User: Which surface does this nanobody cover? Its target is a putative snRNP Sm-like protein from Nitrososphaerota.

Target: MSENFSMLFLKCINKKITLRMNNGKTINGMLVEYDEFMNMTLNDAREESNENFKNLGNTLIRGSSITAIVLPDEN

Starting nanobody: EVQLVESGGGLVQPGGSLTLSCAASGFWTEYFFHAWYRQAPGKKRELVAGVNIIGTLVYMDSVKGRFTISRDNAKNSVYLQMNSLRAEDTAVYYCAADEDRSLALIFDYWGQGTLVTVSS

The two are predicted to dock like this:
């Protein structure tokens, strides 16, 4: 299990995070919920690719599709 | 018997690049969570980047796009590529590893640190 990140994510509840996906797209949104498999619920999520973006609203992101996570600095 | 040995620190000009290396022994890097931390004088030690056992990366926002963590299991080593360096990146950088048996970021193994100084 990849649970070493869980305390980092706990500190980021209700904060904006950015996820890089295995399809090369970036999703940002407010982290509401996560589990030990890094499945994540984001509110106000927005998907970006190249020069376009798409509002996803409140959405579930599968942990297996995440290749990188950018966390807000300190707090 | 477990050891982490950092190398690659030094003095560099703003805008420059450095590659930090962390050679591991006594365990196989593919089975551990790895992270780079840094501590500037008078500041708390802070996470910079991490990679878990399935290869998912974490970066703090202040280094996103400039720093890249990677793991080379064939060389049993972890790297931090640092580009576009700034004065605020000046710190002692530490390599850390955890067996991924804890829900908290409590690392069992730490290197001694390598100093990175970014100065004109």
């Amino acid at each position: 299990m990849s649970e070493n990140f869980s305390m980092l994510f706990l500190k980021c509840i209700n904060k904006k995070i950015t996820l890089r996906m295995n399809n090369g797209k970036t999703i940002n949104g407010m982290l509401v919920e996560y589990d030990e498999f890094m499945n994540m619920t984001l509110n106000d999520a927005r998907e970006e690719s190249n020069e376009n973006f798409k509002n996803l609203g409140n959405t579930l992101i599968r942990g297996s599709s995440i290749t990188a996570i950018v966390l807000p600095d300190e707090n | 018997e477990v050891q982490l040995v950092e190398s690659g620190g030094g003095l560099v000009q703003p805008g420059g690049s450095l590659t930090l290396s962390c050679a591991a022994s006594g365990f196989w890097t593919e089975y551990f969570f790895h992270a780079w931390y840094r501590q500037a004088p008078g500041k708390k030690r802070e996470l910079v980047a991490g990679v878990n056992i399935i290869g998912t990366l974490v970066y703090m926002d202040s280094v996103k796009g400039r720093f890249t963590i990677s793991r080379d299991n064939a060389k049993n080593s972890v790297y931090l590529q640092m580009n576009s360096l700034r004065a605020e990146d000046t710190a002692v950088y530490y390599c850390a590893a955890d067996e991924d048996r804890s829900l908290a970021l409590i690392f069992d193994y730490w290197g001694q640190g390598t100093l990175v100084t970014v100065s004109s």

Model: It covers the target's N-terminal helix and the neighbouring strands, including one near the C-terminus. All structures and outcomes here come from computational predictions assessed at the interface, not from measurements. Numbering is sequential along each chain, with no antibody scheme.

User: The first mutation is p.Leu105Glu, in CDR3. The leucine rests against target Asn4 and Leu8. Is this variant worse at binding than the start?

Model: No, it is predicted to be better, and becomes the running best. The glutamate forms a salt bridge with target Lys11, which probably outweighs the lost leucine packing.

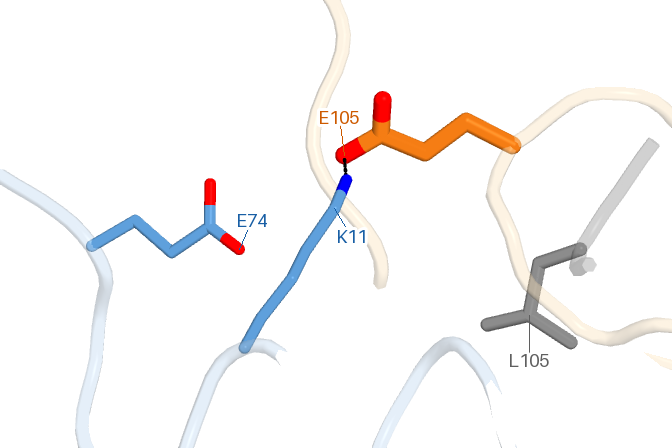
The p.Leu105Glu site with the old binder laid onto the new pose: old side chain gray, new one orange, and target Lys11 and Glu74 blue. Each close-up shows one of several predicted models, with close polar atoms joined by dashes; a bond that most other predictions lack is treated as absent in the text.

User: In CDR2, Asn52 touches target Phe5, while CDR3's Arg101 forms a salt bridge with target Glu3. How does p.Asn52Asp/p.Arg101Leu change affinity?

Model: The prediction is a sharp drop. No reliable pose emerges, so the new contacts are unknown. A charge beside the aromatic ring may be costly, and leucine cannot keep the salt bridge, but these effects are not separated.

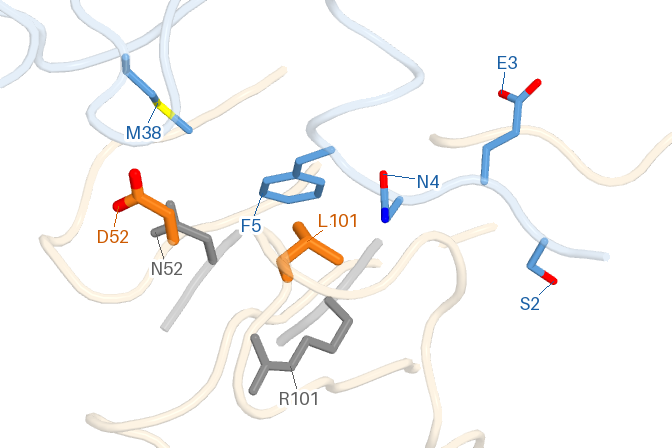
The p.Asn52Asp/p.Arg101Leu sites with target Glu3, Phe5 and Met38.

User: Does p.Val58Ala/p.Arg101Trp give better affinity than the running best? It replaces the same arginine along with CDR2's Val58, which lies against target Phe5 and Leu71.

Model: No, predicted affinity is far poorer, and the binder cannot be placed with confidence. Alanine may leave a gap between those hydrophobic residues, though the bulky tryptophan could also contribute.

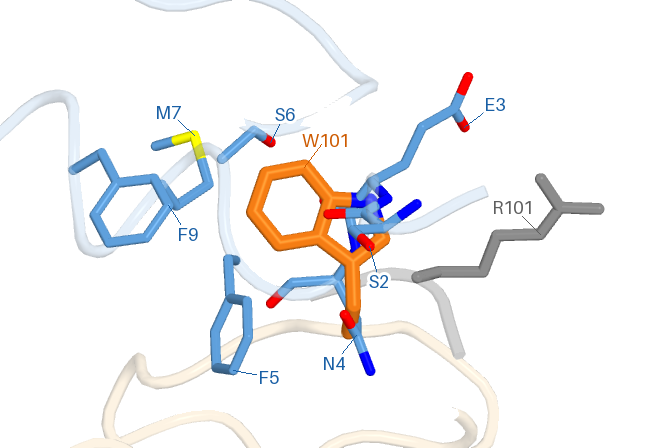
Mutation p.Arg101Trp laid onto the earlier pose, with target Glu3, Phe5 and Met7.

User: I only have budget for variants that improve binding. Does p.Thr56Ser qualify? This CDR2 threonine touches target Phe5 and Met38.

Model: It doesn't; predicted binding falls steeply, leaving no dependable pose. Serine keeps the hydroxyl but lacks the methyl group, suggesting that threonine's nonpolar packing or its strand-favoring branched shape matters here.

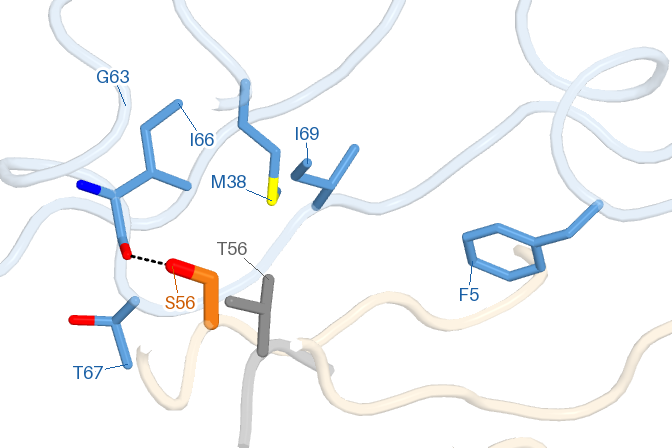
Mutation p.Thr56Ser with target Phe5, Met38 and Ile69.

User: CDR2's Leu57 makes backbone hydrogen bonds with target Thr67 and Ile69 and rests on Ala68 between them. CDR3's Asp100 has no stable contact. Is p.Leu57Pro/p.Asp100Gly expected to enhance or reduce affinity?

Model: It is expected to reduce it greatly, and no trustworthy complex results. Proline lacks the backbone NH used in strand pairing, a plausible cause, although glycine might also loosen CDR3.

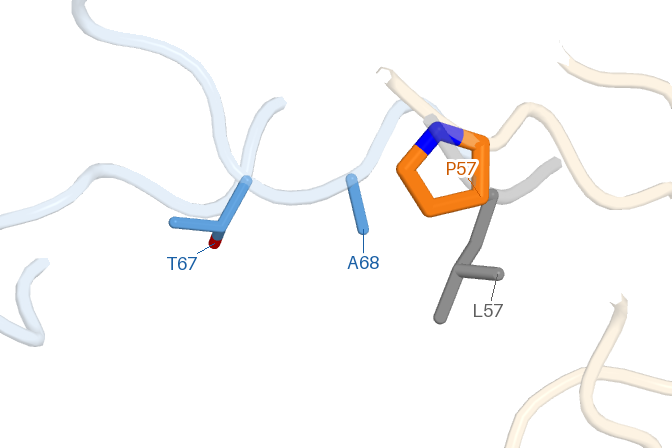
Mutation p.Leu57Pro with target Thr67 and Ala68.

User: CDR1's Phe33 lies against target Asn4 and Phe5, and binder Arg101 pairs with target Glu3. Is p.Phe33Asn/p.Arg101Ala worse at binding than the running best?

Model: No, it is predicted to be about equivalent, and is not carried forward. Neither new residue holds a steady contact, while binder Thr56 gains one with target Ile69. Both old side chains appear dispensable, which points toward p.Asn52Asp and p.Val58Ala in the earlier losses, though larger replacements for the arginine could behave differently from alanine.

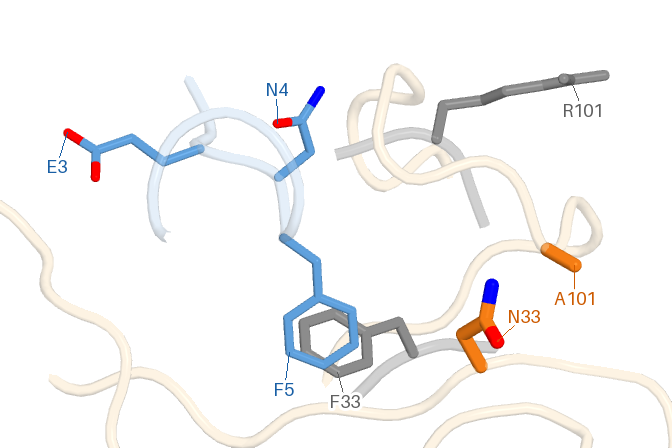
The p.Phe33Asn/p.Arg101Ala sites with target Glu3, Asn4 and Phe5.

User: How does p.Leu57Pro alone change affinity, given the leucine's backbone pairing with target Thr67 and Ile69?

Model: It is predicted to lower it severely, again without a credible pose. The proline is therefore sufficient for a large loss, probably by disrupting the pairing between the two strands.

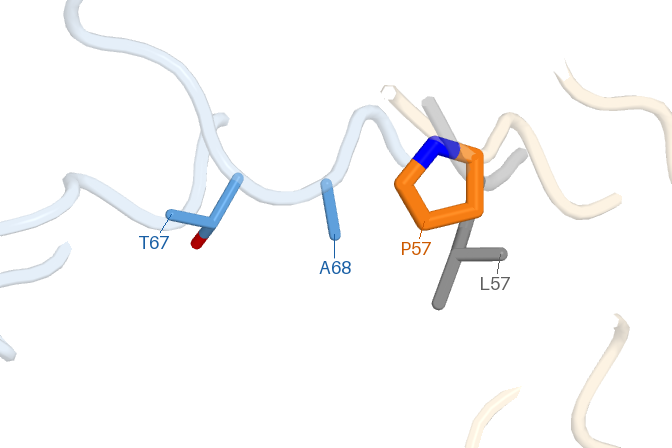
The single mutation p.Leu57Pro beside target Thr67 and Ala68.

User: Does p.Leu57Pro/p.Val58Ala give better affinity than the running best? It changes both that strand-pairing leucine and the valine touching target Phe5 and Leu71.

Model: No, computed affinity is far poorer, and the pose is unresolved. Since proline does this by itself, the design says little about alanine beyond its failure to compensate.

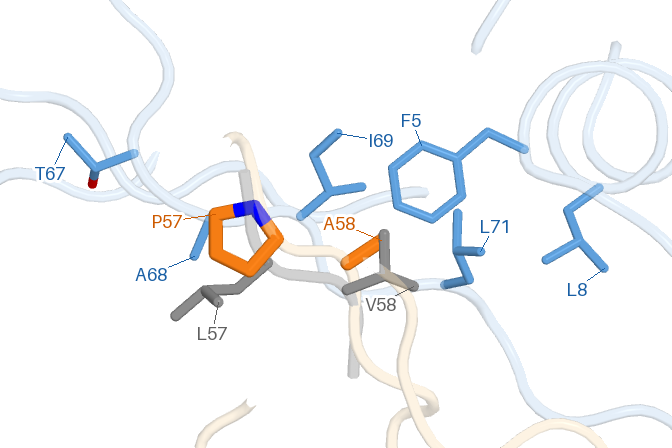
The p.Leu57Pro/p.Val58Ala sites with target Phe5, Thr67, Ala68 and Leu71.

User: Next is p.Phe33Asp/p.Phe107Glu. Binder Phe33 touches target Asn4 and Phe5, while CDR3's Phe107 has no lasting contact. Does it qualify for my budget?

Model: It qualifies; predicted binding goes up, and both mutations join p.Leu105Glu in the running best. The pose shifts, and the aspartate hydrogen-bonds to target Ser2, including its backbone, while touching target Phe5. Binder Thr56 and Val58 gain contacts with target Ile69 and Phe9, respectively. A carboxylate plausibly suits the exposed hydrogen-bond donors at the helix's start. Binder Glu107 finds no steady partner but could help indirectly.

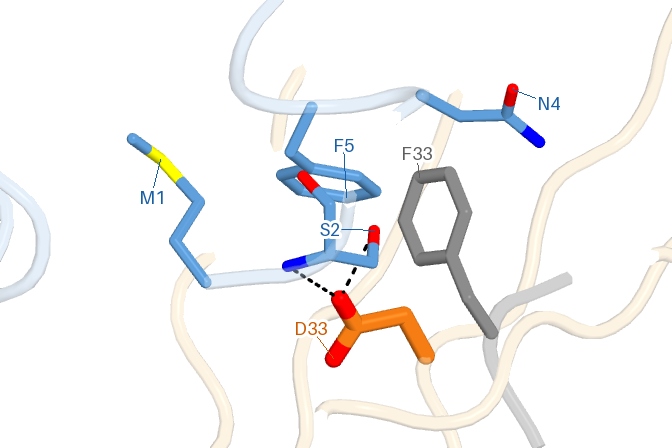
Mutation p.Phe33Asp with target Ser2, Asn4 and Phe5.

User: Binder Leu57 sits on target Ala68, and CDR3's Asp108 hydrogen-bonds to target Asn4. Is p.Leu57Asp/p.Asp108Ile expected to be affinity-enhancing or affinity-reducing?

Model: It is expected to be reducing. In a shifted pose, the new aspartate keeps leucine's backbone bonds and contact, while the isoleucine loses the hydrogen bond and meets target Glu3. That lost bond, or a charge against nonpolar alanine, could explain the decline.

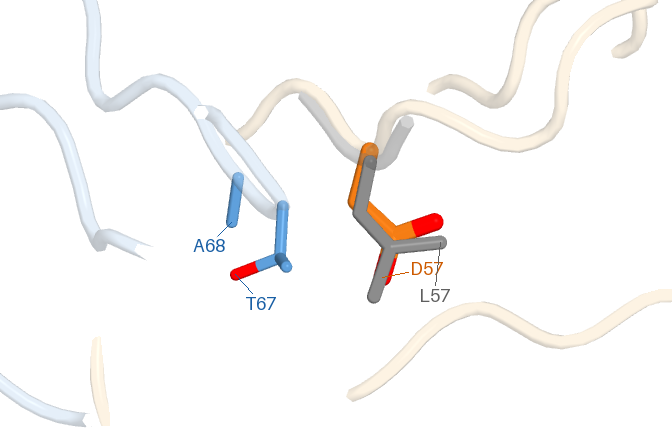
Mutation p.Leu57Asp with target Thr67 and Ala68.

User: Is p.Leu57Asn/p.Asp98Asn worse at binding than the running best? Besides that leucine, it replaces CDR3's Asp98, which touches target Ser2 and hydrogen-bonds to target Asn4.

Model: Yes, it is predicted to be worse. The hydrogen bonds survive at both positions, but binder Asn98 no longer packs against target Ser2, and binder Val58 loses target Phe9. Position 57 may prefer a hydrophobic side chain, or position 98 a negative charge.

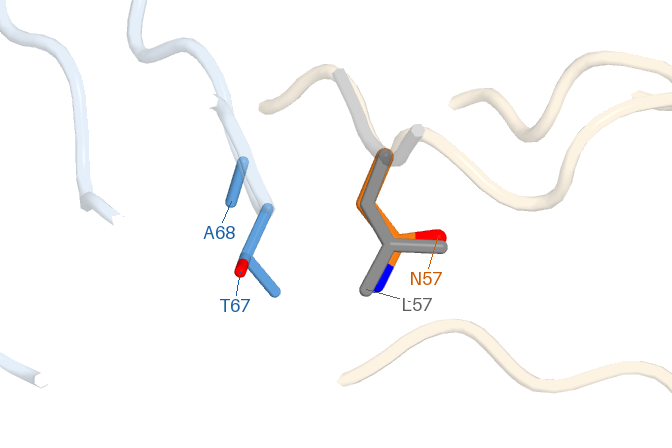
Mutation p.Leu57Asn with target Thr67 and Ala68.

User: How does p.Asn52Phe/p.Asp98Glu change affinity? Binder Asn52 touches target Phe5, and binder Asp98 meets target Ser2 and Asn4.

Model: It is predicted to raise it greatly, making this the running best. The phenylalanine nestles among target Met1, Phe5, Phe9 and Met38, while the glutamate hydrogen-bonds to both target Ser2 and Asn4. Binder Leu47, Ile54 and Thr56 also gain packing. The ring probably fills a hydrophobic patch and the longer acid reaches its partners more easily, but neither earns the credit alone.

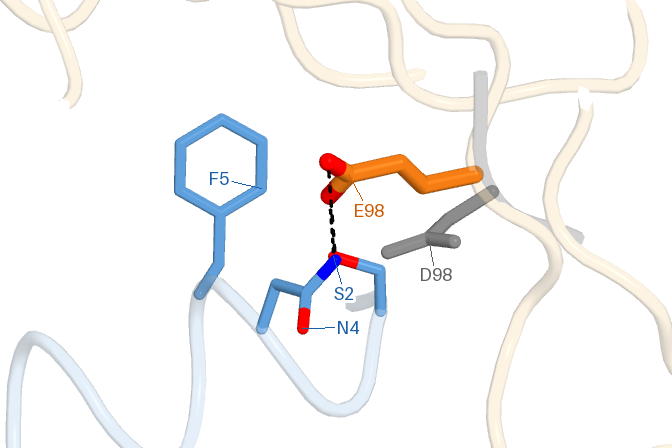
Mutation p.Asp98Glu with target Ser2, Asn4 and Phe5.

User: Binder Val58 rests on target Phe5 and Leu71, whereas binder Asp100 only grazes target Met1 and Ser2. Does p.Val58Gly/p.Asp100Gly give better affinity than the new running best?

Model: No, modelled affinity is far poorer. Binder Gly58 merely brushes target Phe5 and Ile69, and binder Gly100 skims target Ser6. New hydrogen bonds appear elsewhere, but binder Glu98 loses its bond to target Asn4. Removing valine likely leaves a cavity, and both glycines may add unhelpful flexibility.

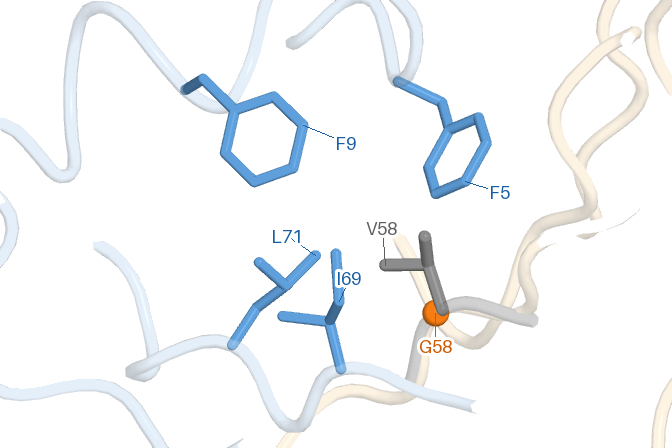
Mutation p.Val58Gly with target Phe5, Phe9, Ile69 and Leu71.

User: Binder Thr56 now lies against target Met38, Ile66 and Ile69. Does p.Thr56Asp earn a place in my budget?

Model: It doesn't; predicted binding goes far down. Aspartate makes only glancing contact with those residues and their neighbours. As with serine, nonpolar surface is lost, and shedding water from a charge here probably adds a penalty.

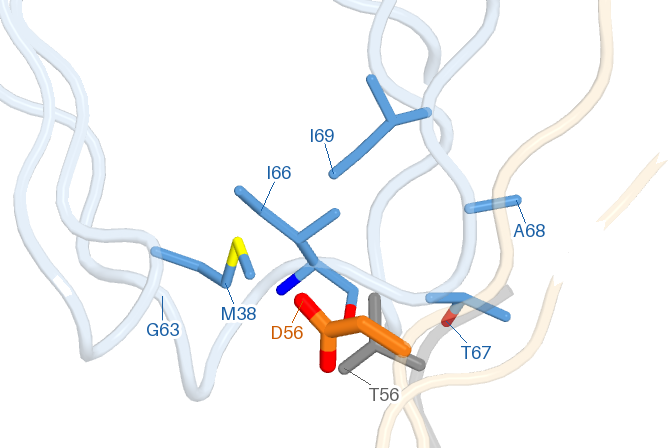
Mutation p.Thr56Asp with target Met38, Ile66 and Ile69.

User: In CDR3, Glu98 hydrogen-bonds to target Ser2 and Asn4, while Glu99 brushes target Ser2 and Glu3. Should p.Glu98Val/p.Glu99Tyr enhance or reduce affinity?

Model: It is expected to reduce it. The new valine scarcely reaches target Ser2, the tyrosine has no stable partner, and binder Val58 loses target Phe5. Valine's side chain cannot hydrogen-bond, which likely accounts for part of the loss.

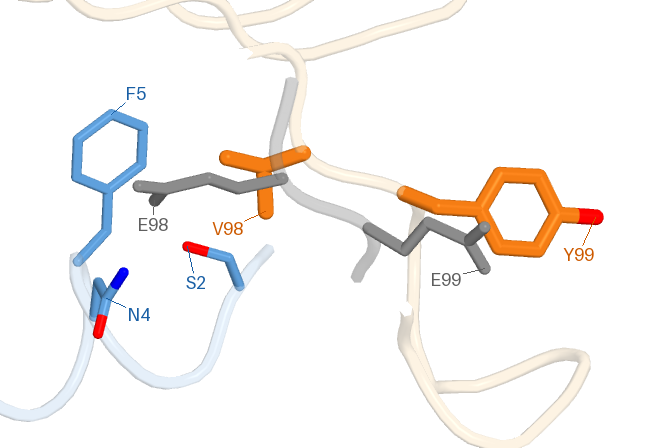
The p.Glu98Val/p.Glu99Tyr sites with target Ser2, Asn4 and Phe5.

User: Is p.Asp33Phe/p.Glu98Asp worse at binding than the running best? It restores two starting residues, replacing acids that both hydrogen-bond to target Ser2.

Model: Yes, it is predicted to be worse. The pose shifts, with the phenylalanine just grazing target Leu8 and the aspartate holding no steady contact. Binder Leu47, Thr56 and Val58 each lose some packing, suggesting that the two acids together help position the interface.

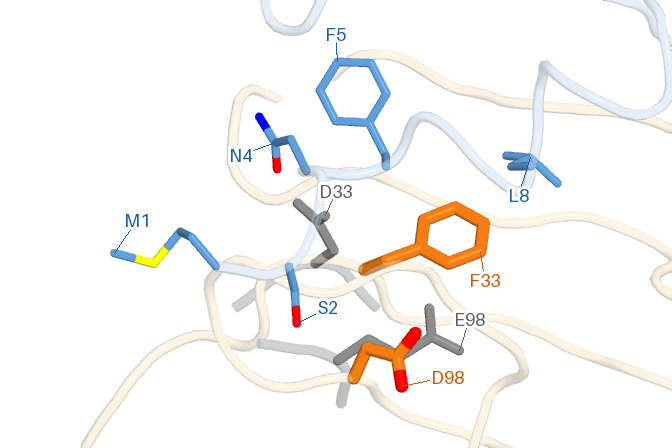
The p.Asp33Phe/p.Glu98Asp sites with target Ser2, Asn4, Phe5 and Leu8.

User: Binder Phe52 contacts target Met1, Phe5, Phe9 and Met38, and binder Leu57 pairs with target Thr67 and Ile69. How does p.Phe52Asn/p.Leu57Pro change affinity?

Model: The prediction is a large decrease. Asparagine only skims target Phe5 and Met38. Proline keeps the backbone bond to target Ile69 but loses the one to Thr67, consistent with its missing NH. Weaker packing and incomplete strand pairing probably both contribute.

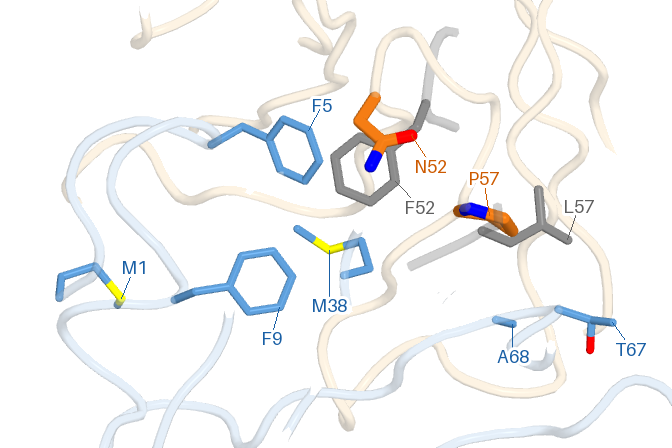
The p.Phe52Asn/p.Leu57Pro sites with target Phe5, Met38, Thr67 and Ala68.

User: Which design ranks highest overall?

Model: The one carrying p.Phe33Asp/p.Asn52Phe/p.Asp98Glu/p.Leu105Glu/p.Phe107Glu. It is predicted to bind far better than the start, with a confidently modelled interface.

Final nanobody: EVQLVESGGGLVQPGGSLTLSCAASGFWTEYFDHAWYRQAPGKKRELVAGVFIIGTLVYMDSVKGRFTISRDNAKNSVYLQMNSLRAEDTAVYYCAAEEDRSLAEIEDYWGQGTLVTVSS

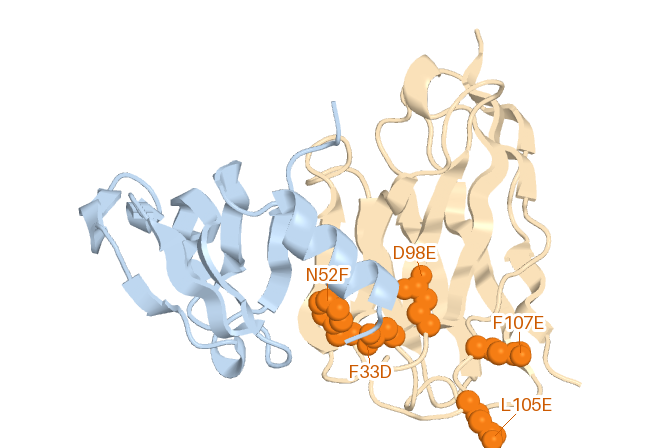
The whole final complex, with the target pale blue, the binder pale orange and side chains that differ from the start as orange spheres.

User: What does this target want from a binder?

Model: The predictions favor an intact strand pairing, in which the backbones of binder Leu57, Tyr59 and Asp61 bond to target Thr67, Ile69 and Leu71. Avoid proline at binder position 57. Designs with aspartate or asparagine there also rank lower, though each carries a second mutation.

Beside that strand, they favor hydrophobic packing around target Phe5 and Met38: an aromatic ring at binder position 52, threonine at 56 and valine at 58. Serine or aspartate at 56 is enough to cause a large predicted loss. The case against aspartate at 52, or a smaller residue at 58, rests on paired mutations.

At the start of the target's helix, they favor acidic hydrogen-bond acceptors, with binder Asp33 meeting target Ser2 and binder Glu98 reaching target Ser2 and Asn4, again on evidence from paired mutations. Glutamate is also favored over leucine at binder position 105, although its salt bridge to target Lys11 is not among the final design's main contacts.